# Fitting a helical minibinder to a TfoX N-terminal domain

How do you cover an oily surface that is bordered by positive charge? The site on this TfoX N-terminal domain-containing protein from Actinomyces mixes methionines, valines and tyrosines with arginines and lysines, beside a long basic tail. A binder has to bury the nonpolar parts without stranding the charged ones.

Every structure and binding effect described here is a computational prediction, not a measurement.

Target sequence: MATTARTAERLARLLGPGARTRPMMGEYVLYWRDRVVGGLYDERLLLKDVAAVREAAPDAPLEEPYPGARPLRRLPLPDDEHSAGALVELLEAAWDQVPPPQRRCGKRDRGPRWSR

Starting binder, 94 residues: SEEEELERILREALERAPNHGDLLDVIAEVFERFKRMGRVRRFLELLARLGEEYPRYGEFLLWIVRKARNASPEEIERFFEEILEPEREFFADN

At the start, the binder's helix 4 lies against the target's Tyr66 and Pro67, helix 5 runs past target Met24, Val36 and Lys48, and helix 2 meets the tail near Trp114. Each mutant is built on the best design so far and compared with it. Substitutions are always in the binder, and target residues are identified as such.

## 1. I83A + F90M

Our calculations indicate that I83A + F90M is neutral toward complex formation. Ala83 keeps isoleucine's contact with target Met24 and adds Met25. Flexible Met90 trades the phenylalanine's contact with target Lys48 for Val29 and Tyr41, retaining Val36. The binder shifts, apparently exchanging one nonpolar fit for a comparable one, and we keep the starting design.

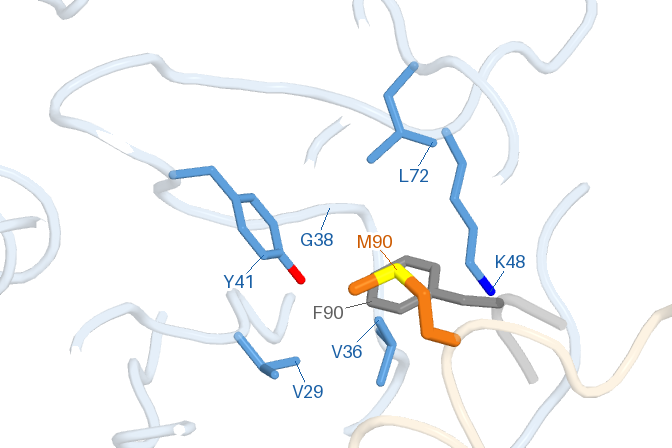
F90M beside target Val29, Val36, Tyr41 and Lys48, with the old side chain gray, the new one orange and target residues blue. Each close-up shows one of several predicted models, with close polar atoms joined by dashes; the text goes by what most predictions agree on, which may be fewer bonds.

## 2. D22E + I83M + E87Q

The predicted verdict on D22E + I83M + E87Q is an equivalent binder. Glu22 preserves aspartate's salt bridge to target Arg113. As the pose shifts, position 83 moves from target Met24 to Met25, while Gln87 gives up glutamate's hydrogen bond to target Tyr66 and settles against Met24. The new packing may offset the lost bond. Nothing carries forward.

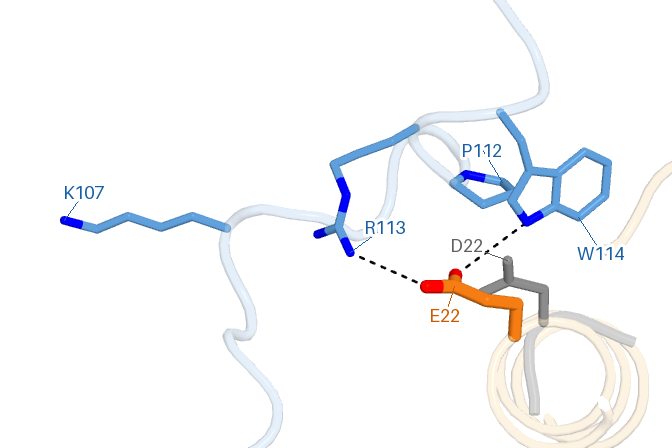
D22E near target Pro112, Arg113 and Trp114.

## 3. E59F + I83R

With E59F + I83R, the binder is predicted to grip the target worse. Glu59 lay against target Pro67 and Ile83 against target Met24, but the mutant cannot be placed reliably, so its contacts are unknown. Putting arginine's charge against a methionine is a plausible cost, though the phenylalanine could also be responsible.

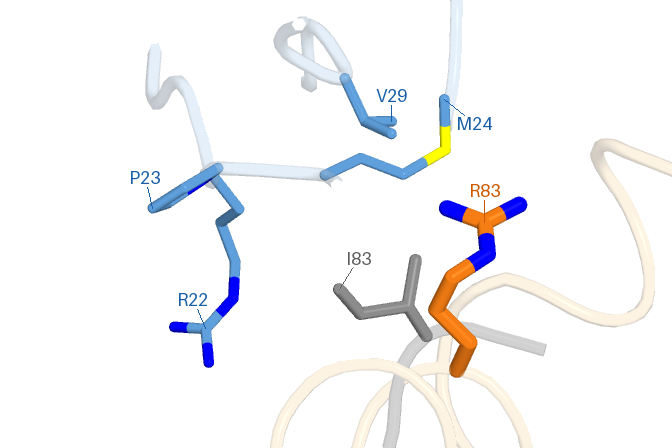
I83R with target Arg22, Met24 and Val29.

## 4. E82V + F91Y

In the calculations, E82V + F91Y strongly favors the complex. Glu82 only grazed target Arg22, whereas Val82 nestles against Arg22, Met24 and Val29. Tyr91 merely brushes target Ala69, where phenylalanine had packed. The pose also shifts, bringing binder Ala68 onto target Met25 and Ile83 onto target Tyr66.

A compact hydrocarbon on this oily strand surface seems the likelier source of the gain, although the substitutions are not tested separately. This becomes the best design so far.

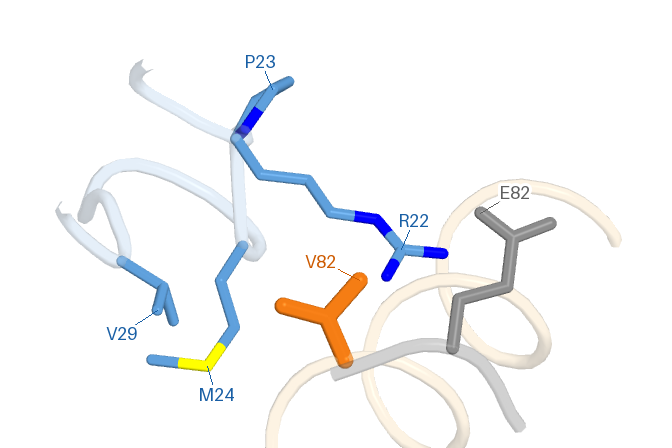
E82V against target Arg22, Met24 and Val29, with the old binder superimposed on the new pose.

## 5. R16K + E89S + F90D

R16K + E89S + F90D comes out as an equivalent binder in the model. Lys16 still leans on target Trp114 but loses arginine's hydrogen bond. Ser89 replaces a salt bridge to target Lys48 with a backbone hydrogen bond, and Asp90 abandons the ring's packing on target Lys48, Arg70 and Leu72. New salt bridges, from binder Asp22 to target Arg113 and binder Asp93 to target Arg70, may compensate. We do not keep these substitutions.

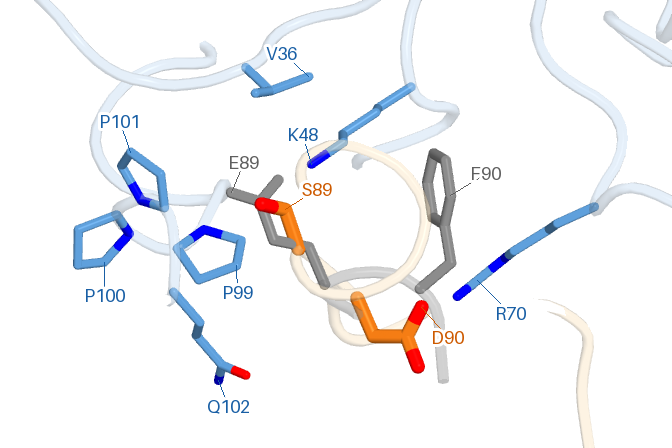
E89S + F90D near target Lys48, Arg70 and Pro99.

## 6. A28I + P86L

With A28I + P86L, the expected grip is weaker. Ala28 skimmed target Arg104, and Ile28 finds no lasting partner. Leu86 reaches target Met24 and Val29, making fuller contact than proline did, but binder Val82 loses Val29 and Ala68 loses target Met25. The leucine may gain its contacts at its neighbors' expense.

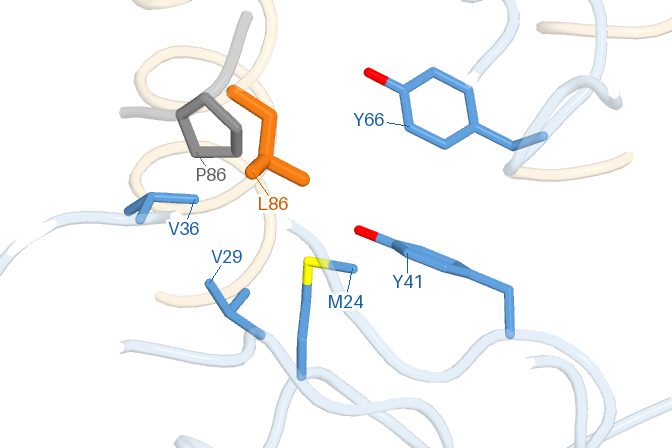
P86L among target Met24, Val29 and Val36.

## 7. H20N + V82E + I83L

Our calculations indicate that H20N + V82E + I83L strongly disfavors the complex. Asn20 loosens histidine's contact with target Gly68, while Leu83 keeps the same partners as isoleucine. The restored Glu82 touches target Arg22 and Met24 but loses Val29. Together with mutant 4, this suggests that valine suits position 82, though Asn20 and Leu83 may share the blame.

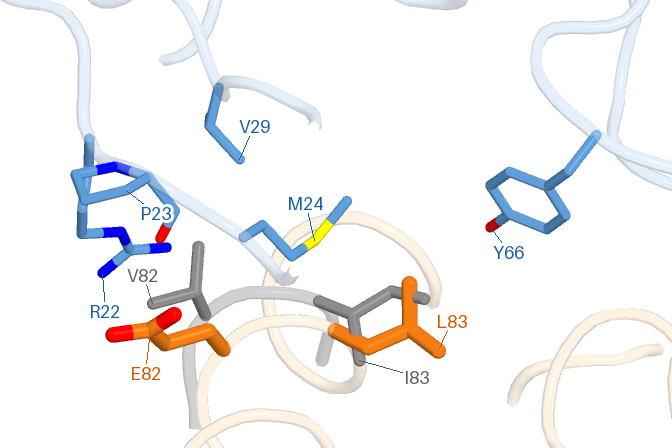
V82E + I83L beside target Arg22, Met24, Val29 and Tyr66.

## 8. A68V + F90M

The computed verdict on A68V + F90M is a badly impaired binder. Val68, despite its size, makes less contact with target Met25 than alanine did. Met90 retains packing on target Arg70 but loses Lys48, Leu72 and the backbone hydrogen bond to Arg70. Since mutants 1 and 5 tolerate replacing Phe90, a poorly fitting Val68 is a reasonable suspect, though those mutants differ elsewhere too.

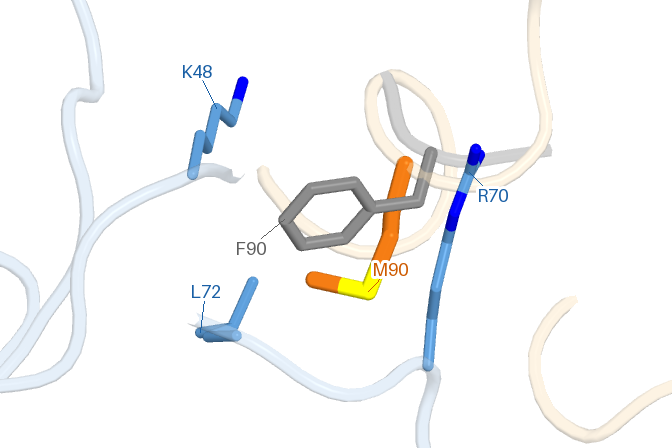
F90M with target Lys48, Arg70 and Leu72.

## 9. A71W + L84Q

With A71W + L84Q, the modelled grip is much worse. Ala71 sat lightly by target Met25, and the bulky tryptophan lands on target Gly26. Polar Gln84 loses leucine's packing on target Arg104. The binder moves, separating its Ala68 from target Met25 and its Val82 from target Arg22. Either added bulk or lost hydrophobic contact could drive this.

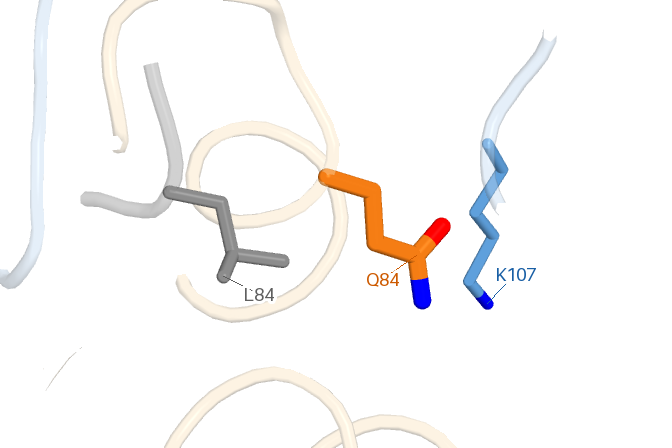
L84Q near target Lys107, with the old binder superimposed on the new pose.

## 10. D25E + P86V + E89S

The calculations have D25E + P86V + E89S favoring the complex. Glu25 forms a salt bridge with target Arg108, where the shorter aspartate only grazed Arg104. Val86 turns proline's glancing contact with target Val29 into real packing, and unlike proline it can donate a helical backbone hydrogen bond. Ser89 exchanges the salt bridge to target Lys48 for hydrogen bonds to the same residue.

E89S also appears in the neutral mutant 5, hinting that the other substitutions matter more. All three carry forward in the new best design so far.

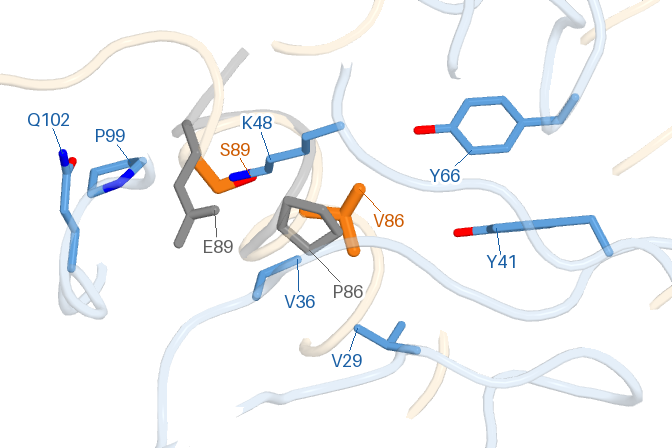
E89S + P86V near target Val29, Val36 and Lys48.

## 11. E85K + V86I

E85K + V86I is predicted to be a much poorer binder. Glu85 made a salt bridge with target Arg22 and a hydrogen bond with target Tyr31. Lysine loses both and puts a positive charge beside the arginine. Ile86 packs on target Val29 as valine did, so charge reversal is the more obvious explanation.

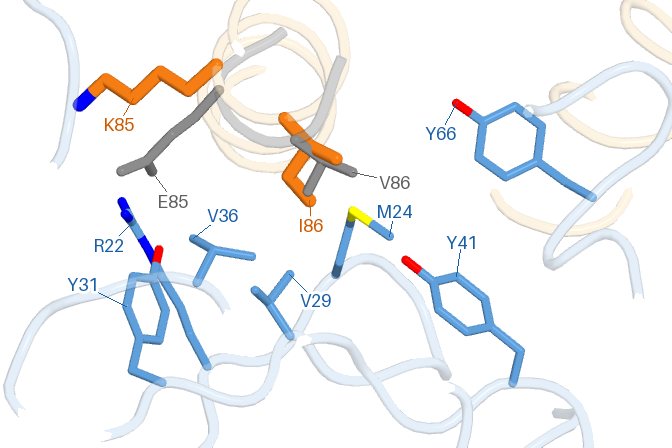
E85K + V86I facing target Arg22, Val29 and Tyr31.

## 12. H20Q + D22E

With H20Q + D22E, the binder is expected to grip better. Gln20 reproduces histidine's hydrogen bond to the backbone of target Pro67 and its packing on Gly68. Asp22 had no consistent partner by this stage, and Glu22 only brushes target Cys105 and Gly106.

These local contacts explain little. The gain may arise elsewhere, as binder Glu81 pairs with target Arg22 and binder Val86 reaches target Tyr66. This is now the best design so far.

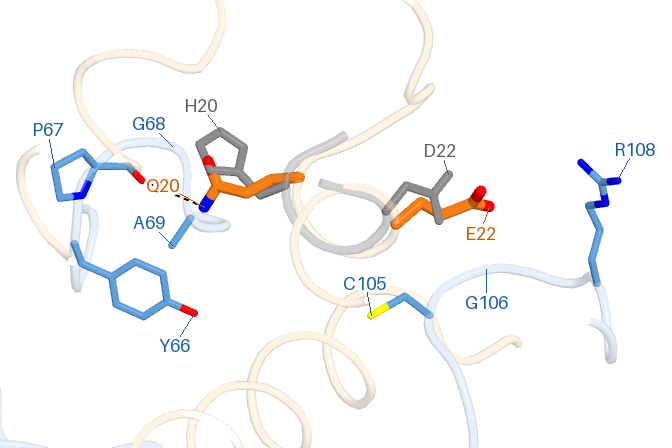
H20Q + D22E with target Pro67, Gly68, Cys105 and Gly106.

## 13. E25M + F79P

Our calculations indicate that E25M + F79P heavily disfavors the complex. Glu25 had come to rest on target Arg104 and Cys105, hydrogen bonding to the latter's backbone, and methionine keeps none of this. Pro79 gives up phenylalanine's packing on target Met24 and Met25 and may distort helix 5. Either change could be costly.

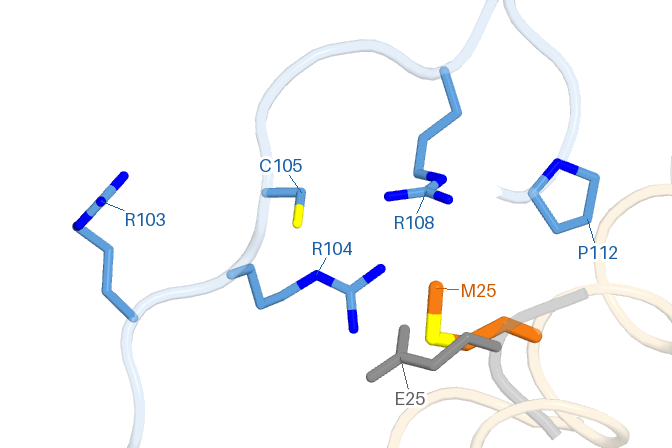
E25M near target Arg104, Cys105 and Arg108.

## 14. Q20S + E85F

The model's verdict on Q20S + E85F is a severely impaired binder. Ser20 hydrogen bonds to the backbone of target Gly68 and Ala69 instead of Pro67. Phe85 packs on target Tyr31 and Pro101 but cannot replace glutamate's bonds to Arg22 and Tyr31. Binder Glu81 loses its bridge to target Arg22 as well, suggesting that the ring is poor compensation for this polar network.

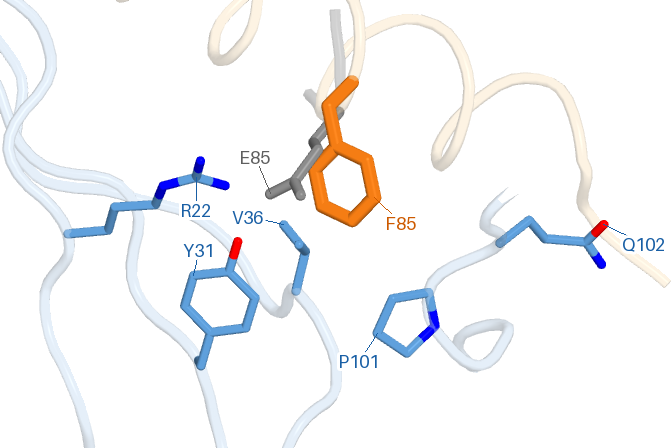
E85F among target Arg22, Tyr31 and Pro101.

## 15. E12F + Q20L + D93R

With E12F + Q20L + D93R, the predicted grip is about the same. Phe12 packs on target Trp114, which glutamate hardly reached. Leu20 trades glutamine's hydrogen bond for packing on target Tyr66, Gly68 and Ala69. Arg93 just grazes target Pro99, where aspartate had no stable contact. A hydrogen bond at position 20 seems replaceable, but with no net gain these substitutions are set aside.

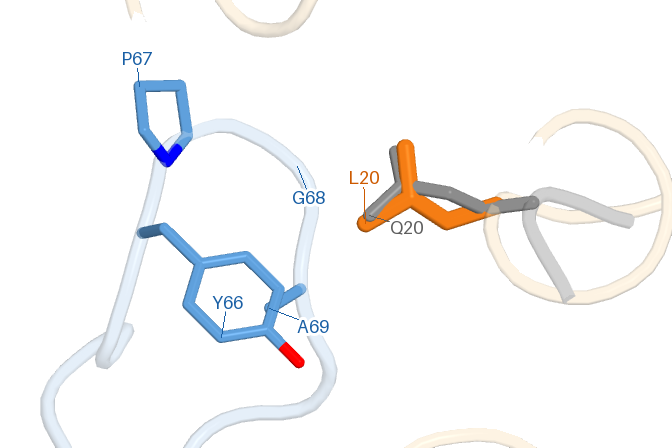
Q20L against target Tyr66, Pro67, Gly68 and Ala69.

## 16. E85Y + R88L

In our calculations, E85Y + R88L disfavors the complex. Tyr85 spreads across target Tyr31, Val36, Pro101 and Gln102 but forfeits glutamate's salt bridge and hydrogen bond. Arg88 lay along target Gln102 to Cys105 and bonded to the Arg103 backbone, while leucine touches only Arg104. Again, nonpolar contact apparently fails to repay lost polar bonds.

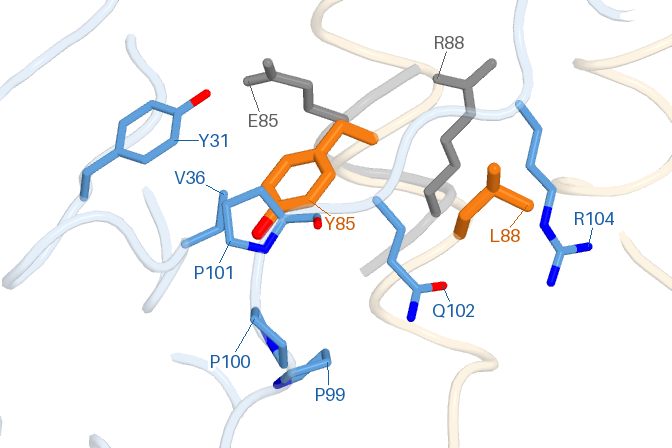
E85Y + R88L near target Tyr31, Pro101, Gln102 and Arg104.

## 17. R16K + R78K

R16K + R78K gives an equivalent binder by prediction. Lys16 skims target Trp114, where arginine had no regular contact. Lys78 eases the close approach between Arg78 and the like-charged target Arg22. Both substitutions conserve charge at marginal contacts, which may be why little changes. Neither is kept.

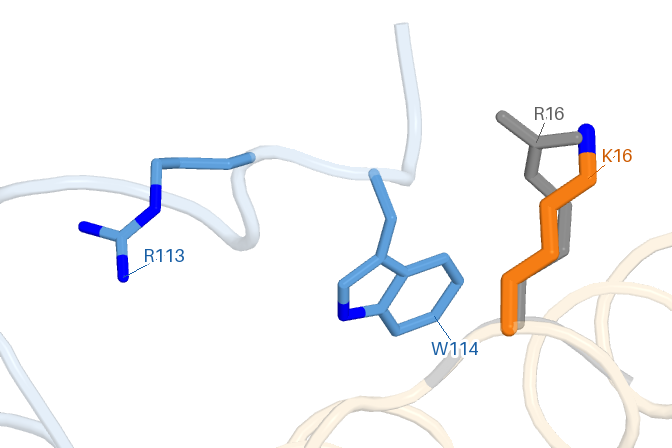
R16K near target Arg113 and Trp114.

## 18. E25R + E87N

With E25R + E87N, the computed grip weakens. Arg25 loses glutamate's hold on target Arg104 and Cys105 and only brushes Asp109, a plausible result of sending positive charge toward a basic tail. The shorter Asn87 loses both the hydrogen bond and the packing with target Tyr66, and binder Val86 leaves that ring too.

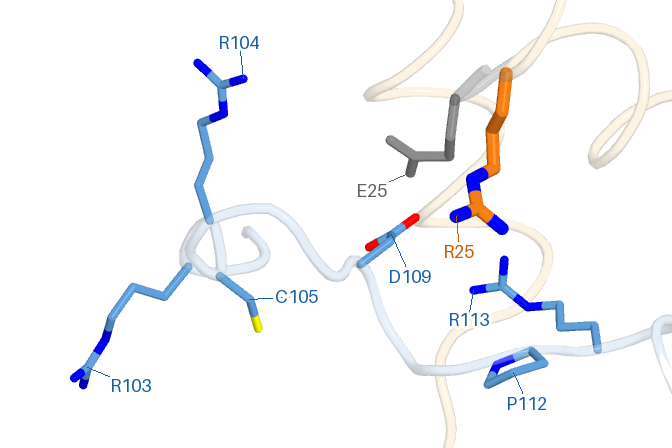
E25R near target Arg104, Cys105 and Asp109.

## What this target wants from a binder

The best design overall is mutant 12, carrying H20Q + D22E + D25E + E82V + P86V + E89S + F91Y. It is predicted to bind far better than the start, with a confidently modelled interface.

Final binder: SEEEELERILREALERAPNQGELLEVIAEVFERFKRMGRVRRFLELLARLGEEYPRYGEFLLWIVRKARNASPEEIERFFEVILEVERSFYADN

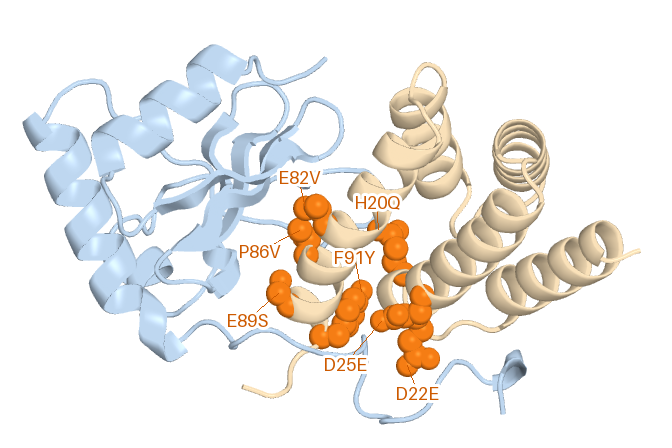
The final complex, with the target pale blue, the binder pale orange and side chains that differ from the start as orange spheres.

The predictions favor a closely fitted nonpolar center. Binder Phe79, Val82, Ile83 and Val86 cover target Met24, Met25, Val29 and Tyr66, while binder Phe60 and Trp63 pack on the target's Tyr66 and Pro67 stretch. Compact valines suit positions 82 and 86, and position 83 accepts several nonpolar side chains.

Around that center, they favor matched polar groups. Binder Glu81 and Glu85 pair with target Arg22, and Glu85 also bonds to target Tyr31. Every mutant replacing Glu85 or Glu25 fares worse, though each carries another substitution. Binder Glu25 and Arg88 hold the backbone of the target's tail, Glu87 bonds to target Tyr66, and Ser89 bonds to target Lys48. Binder positions 16, 20 and 90 look more forgiving, depending on what changes with them.

The predictions argue against charge in the oily center, positive charge at binder positions 25 and 85, proline at 79, and extra bulk at 68, 71 or 86. These warnings all come from combined substitutions, so they are best read as tendencies.